The nanobody covered a mostly helical patch on the bacterial regulatory protein TetR, where threonine, leucine and aromatic side chains lay between an acidic loop and the charged face of another helix. All structures and changes in binding described here came from computation, not experiment.

Target sequence: MDIVTAEFLAYGYEGANIARVARTAGVSPKTIYARYATKDELLLAVVVHLTEASHEGLAQELTDGSISPEQGLTTFALTTAYHWTSEREFGLYRLVITEAGRFPHLVTLYRESTDAFREVVTAYLTDQVARRVLVIKDVSTAVQLFVSVTTGQIRERMLLGERPSSSEIEAQVKEGVRMFLAWCKNE

Starting nanobody: QVQLQESGGGLVQPGGSLRLSCAASGRLSDVRLMSWFRQAPGKEREFVATAIWGFSYSFYADSVQGRFTVSRDNAKNTVYLQMNSLKPEDTAVYYCAISLSGYRPSSVDYWGQGTQVTVSS

Residues are numbered sequentially along each chain, without an antibody numbering scheme. At the start, the binder's CDR2 laid I52, F55 and Y57 around target L78, while its S56 hydrogen-bonded to target E170. CDR1 met target T75, T79 and H83, and CDR3 reached the loop around target E61. This design served as the first lead.

The first design, S106K in CDR3, left the modelled interface essentially unchanged. The serine had only grazed target E61, and the lysine found no lasting partner despite the acidic loop nearby. It was not kept.

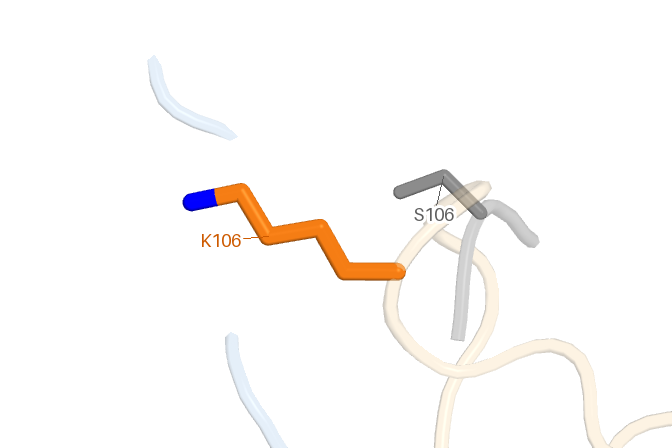
S106K is shown with no target residue near enough to draw; close-ups use gray for the old side chain, orange for the new and blue for target residues. Each close-up shows one of several predicted models, with close polar atoms joined by dashes; the description keeps to bonds found in a majority of the models.

L100E, also in CDR3, performed on a par with the current lead in silico and was set aside. Neither leucine nor glutamate stayed in contact with the target, which probably explains why the added charge mattered so little.

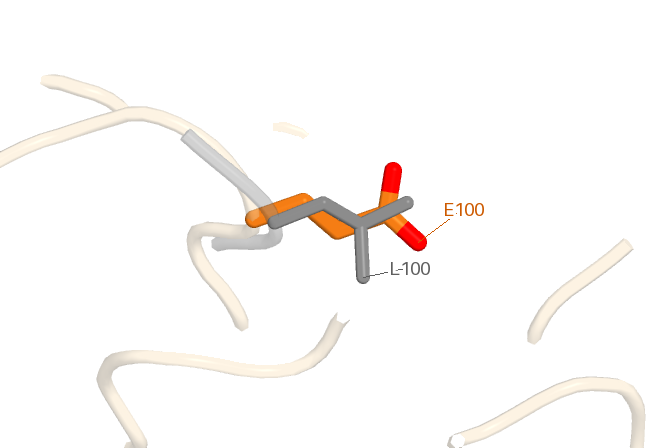
L100E is shown with no target residue close enough to draw.

With V31F in CDR1, I52L in CDR2 and R104K in CDR3, the modelled interface improved. Binder R104 had hydrogen-bonded to target Q60 and leaned on E61, whereas the lysine formed a salt bridge with E61 and touched T63. Binder L52 kept the isoleucine's contacts with target T75 and L78, and F31 lost the valine's faint touch on target Y82.

The pose also shifted: binder F47 and Y103 gained target I67, and S101 gained target A59, while Y103 left target F76 and P105 left I67. The salt bridge was a plausible contributor, but no substitution was isolated. All three entered the new lead.

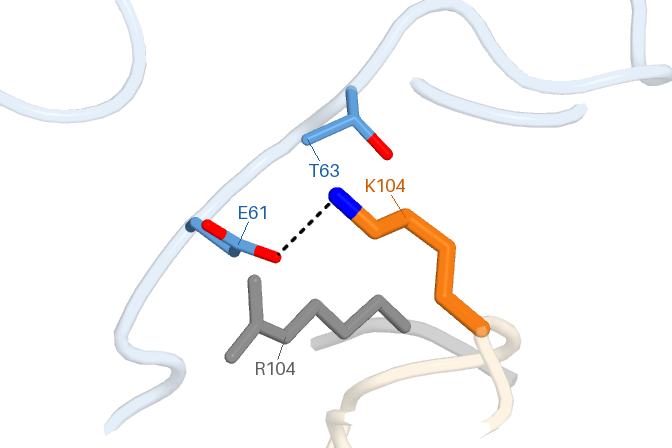
R104K is shown with target E61 and T63.

The calculation had no clear preference between R32F, L100K and S101Y together and the current lead, which stayed. In CDR1, binder R32 had rested against target T79 and Y82, and the phenylalanine held neither. Binder K100 gave up the leucine's glancing contacts, Y101 lay against target G57 in place of A59, and K104 lost target T63. These contacts may have been dispensable, or the effects may have offset each other.

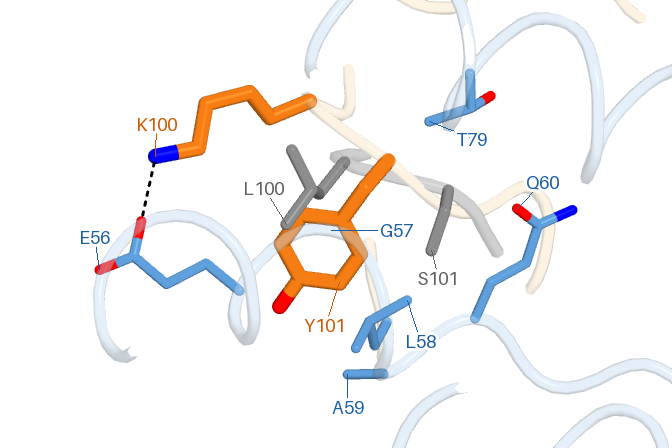
S101Y and L100K are shown with target E56, G57, L58, A59, Q60 and T79.

A design combining F59I, S101T and K104R underperformed in silico and was dropped. In CDR2, the smaller isoleucine kept target I67 and Q71 but lost the ring's contact with T75. Binder T101 only brushed target A59, which the serine had sat against. Binder R104 lost target T63 but formed salt bridges with both E61 and D64, so extra charge pairing was not enough to rescue this combination.

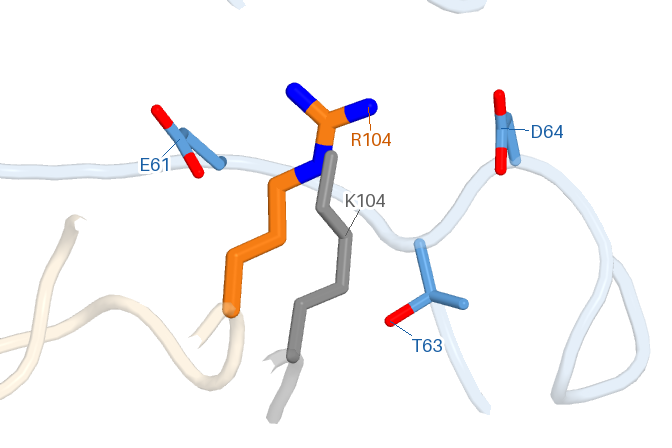
K104R is shown with target E61, T63 and D64.

F55R, Y103F and S107D were strongly disfavored by the calculation, which could no longer place the binder reliably. Binder F55 had nestled among target L78, Y82, S166, I169 and E170, while Y103 had touched target I67 and S107 had skimmed target E61. Arginine probably suited the largely nonpolar site poorly, and aspartate may have been repelled by E61. The causes could not be separated, and none of the three was kept.

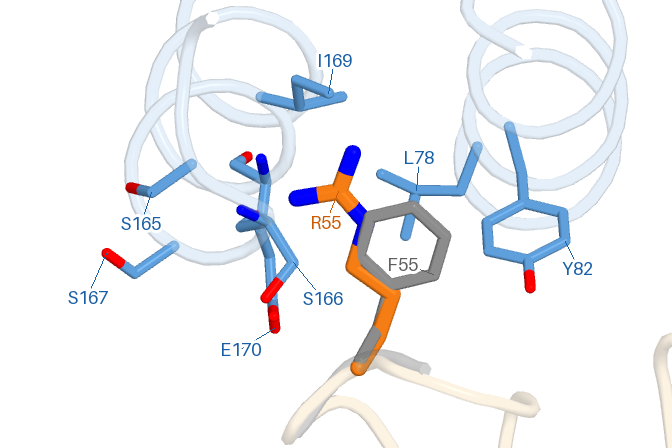
F55R is shown with target L78, Y82, S166, I169, E170 and their neighbors.

On its own, Y57F in CDR2 made the modelled interface deteriorate sharply, and the tyrosine was retained. The phenylalanine still lay against target T74, L78 and K174, kept the backbone hydrogen bond to E170, and added T75. Elsewhere, binder K104 lost target T63. These contacts did not explain so large a drop. The missing hydroxyl may have suited the polar surroundings, although no hydrogen bond from it had been identified.

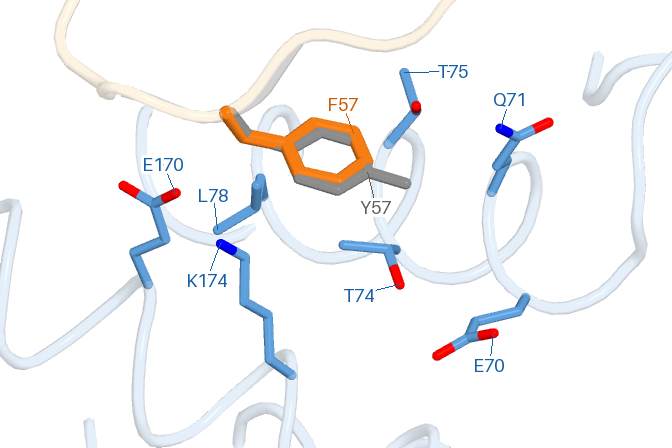
Y57F is shown with target E70, Q71, T74, T75, L78, E170 and K174.

L52H, S56K and S101G together fell far short of the current lead in silico, gave no trustworthy complex and were discarded. Binder L52 had covered target T75 and L78, S56 had hydrogen-bonded to target E170 through side chain and backbone, and S101 had touched target A59. Histidine may have been too polar for the leucine's place. Lysine, though opposite in charge to E170, may have been too long to reproduce the serine's close fit.

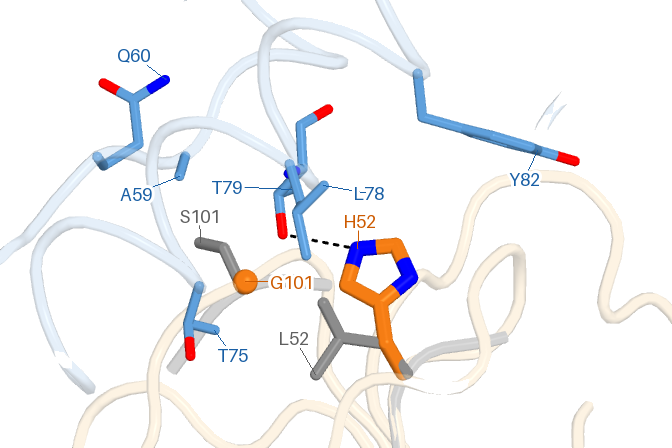
L52H and S101G are shown with target A59, Q60, T75, L78, T79 and Y82.

Y57Q, F59T and L100Q were neither favored nor disfavored by the calculation, so the lead was unchanged. Binder Q57 preserved the tyrosine's contacts, T59 kept target I67 and Q71 while hydrogen-bonding to T75, and Q100 remained peripheral. Binder L52 gained target T79, and Y60 and D62 made backbone hydrogen bonds to target Q71 and S66, respectively, but K104 lost target E61 and T63. Position 57 therefore did not need a ring in this setting, although the new contacts may have masked a cost.

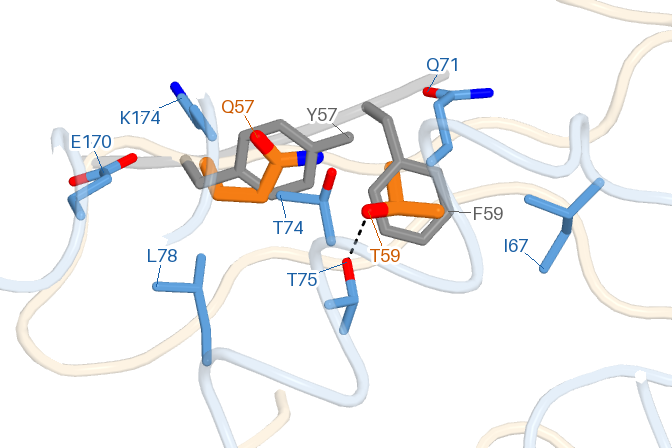
Y57Q and F59T are shown with target I67, Q71, T74, T75, L78, E170 and K174.

Under F55H, Y57L and L100P, the modelled interface deteriorated severely, leaving no dependable pose, and all three were rejected. The design replaced both CDR2 rings that had flanked target L78, making position 55 more polar and position 57 wholly nonpolar. Binder L100 had made only faint contacts, but proline could have distorted CDR3. Any of these changes might have been responsible.

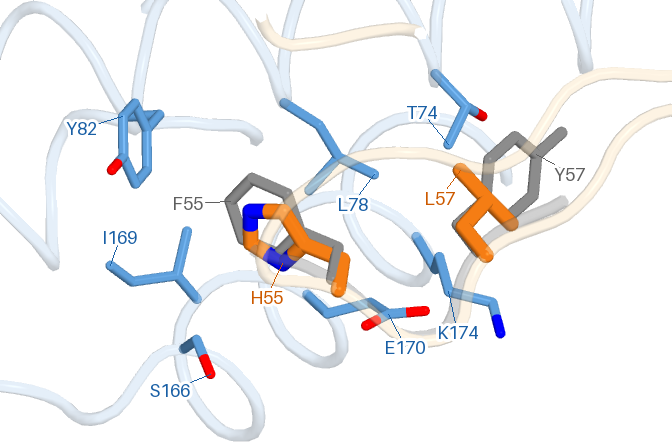
F55H and Y57L are shown with target T74, L78, Y82, S166, I169, E170 and K174.

The single substitution S101R outperformed the current lead in silico and was carried forward. The serine had sat against target A59, while the arginine only skimmed E56, G57 and T79. Binder K104 gained target L62, Y103 lost target I67, and G54 lost a backbone hydrogen bond to target S166. Attraction to the acidic surface may have helped, but the arginine formed no salt bridge and the contacts offered no clear explanation.

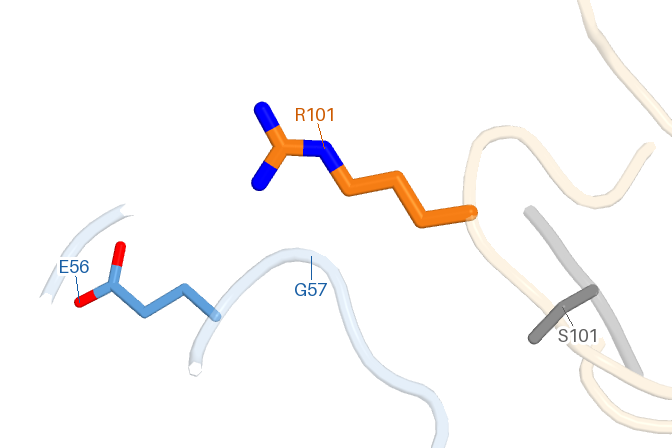
S101R is shown with target E56 and G57.

M34L in CDR1 was disfavored by the calculation and was not adopted. Neither side chain held a contact with the target, so the effect was presumably indirect. Binder K104 lost target L62, while G54 regained target S166 and Y103 regained target I67, reversing the peripheral changes that had accompanied S101R.

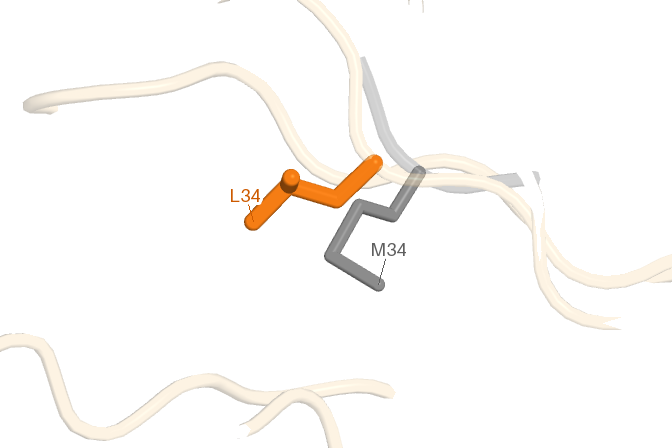
M34L is shown with no target residue within drawing range.

L52H, S56R and Y57W underperformed badly in silico, with no credible placement of the binder, and were abandoned. Together they altered the CDR2 residues that had met target T74, T75, L78, E170 and K174. Arginine and tryptophan may have crowded the target helices. This design also repeated the earlier pairing of histidine at 52 with a long basic residue at 56, so neither could be blamed alone.

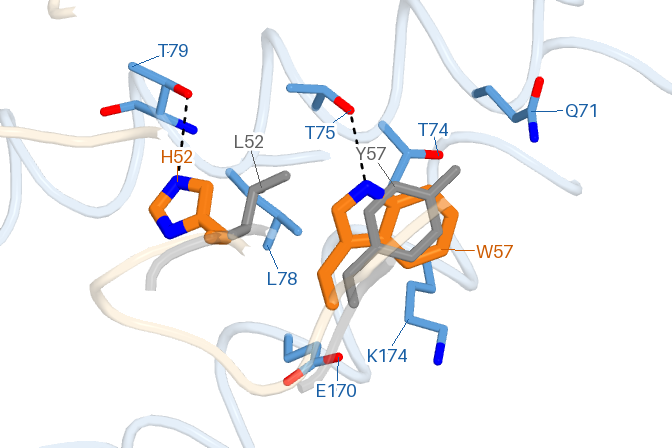
Y57W and L52H are shown with target Q71, T74, T75, L78, T79, E170 and K174.

The calculation favored S29P, M34L and G54H, which together became the current lead. In CDR2, the glycine had just grazed target S166, whereas the histidine set its ring against target Y82. Binder D30 also gained a hydrogen bond to Y82. Positions 29 and 34 had no lasting target contact before or after, though proline may have stiffened CDR1. Since M34L alone had been disfavored, the gain probably depended on one or both of its companions.

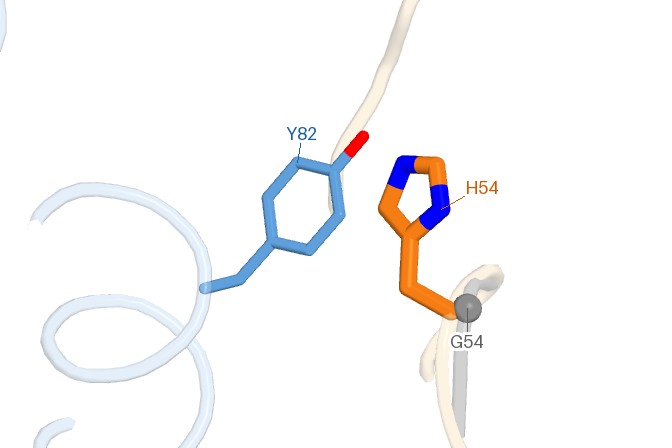
G54H is shown with target Y82.

After S56T, Y57T and Y103L, the modelled interface deteriorated, and the lead stood. Binder T56 kept the serine's hydrogen bonds to target E170. Binder T57 added hydrogen bonds to target E170 and K174 but lost T74. Binder Y103 had spanned target A59, L62, F76 and T79, and the leucine met T63 and T75 instead.

The pose shifted, bringing binder F59, R101 and S107 to target T74, Q60 and E61, respectively. It also drew binder F47, L52 and F59 away from target S66, T75 and I67. The lost aromatic packing may have outweighed the new polar contacts.

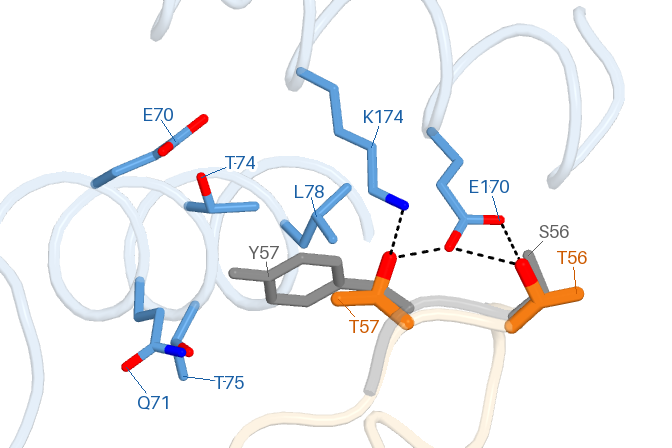
Y57T and S56T are shown with target E70, Q71, T74, T75, L78, E170 and K174.

The best design overall carried S29P, V31F, M34L, I52L, G54H, S101R and R104K. It far outperformed the starting nanobody in silico, and its interface was predicted with confidence.

Final nanobody: QVQLQESGGGLVQPGGSLRLSCAASGRLPDFRLLSWFRQAPGKEREFVATALWHFSYSFYADSVQGRFTVSRDNAKNTVYLQMNSLKPEDTAVYYCAISLRGYKPSSVDYWGQGTQVTVSS

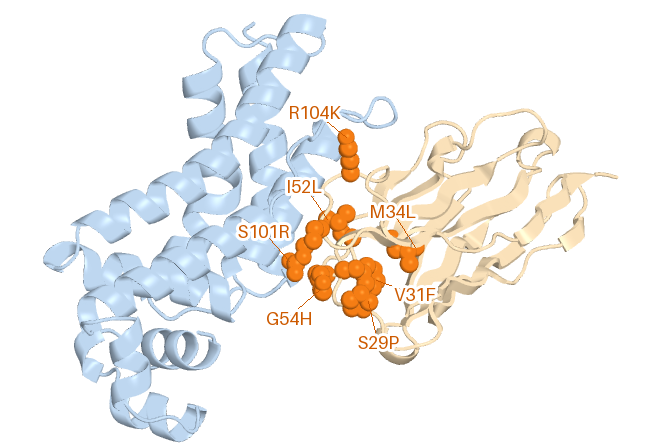
The whole final complex is shown with the target in pale blue, the binder in pale orange and the side chains that differ from the start as orange spheres.

Overall, the predictions favored a binder anchored by CDR2. That meant leucine or isoleucine at 52 over target T75 and L78, phenylalanine at 55 among target L78, Y82 and I169, and a small hydroxyl side chain at 56 for target E170. Position 57 appeared to suit a long side chain with a polar tip, either tyrosine or, in one combination, glutamine.

Around that core, the favored design engaged target Y82 with binder H54 and D30, and target I67 with binder F47, F59 and P105. It placed binder Y103 against target L62 and F76, with basic R101 and K104 near the acidic loop. Binder positions 100 and 106 looked comparatively tolerant.

The calculation argued most directly against phenylalanine at 57 and against M34L alone. Histidine at 52, long basic residues at 56, and arginine or histidine at 55 also looked worth avoiding, though each was seen only in combination. Extra salt bridges or hydrogen bonds did not ensure better predicted binding when packing was lost alongside them.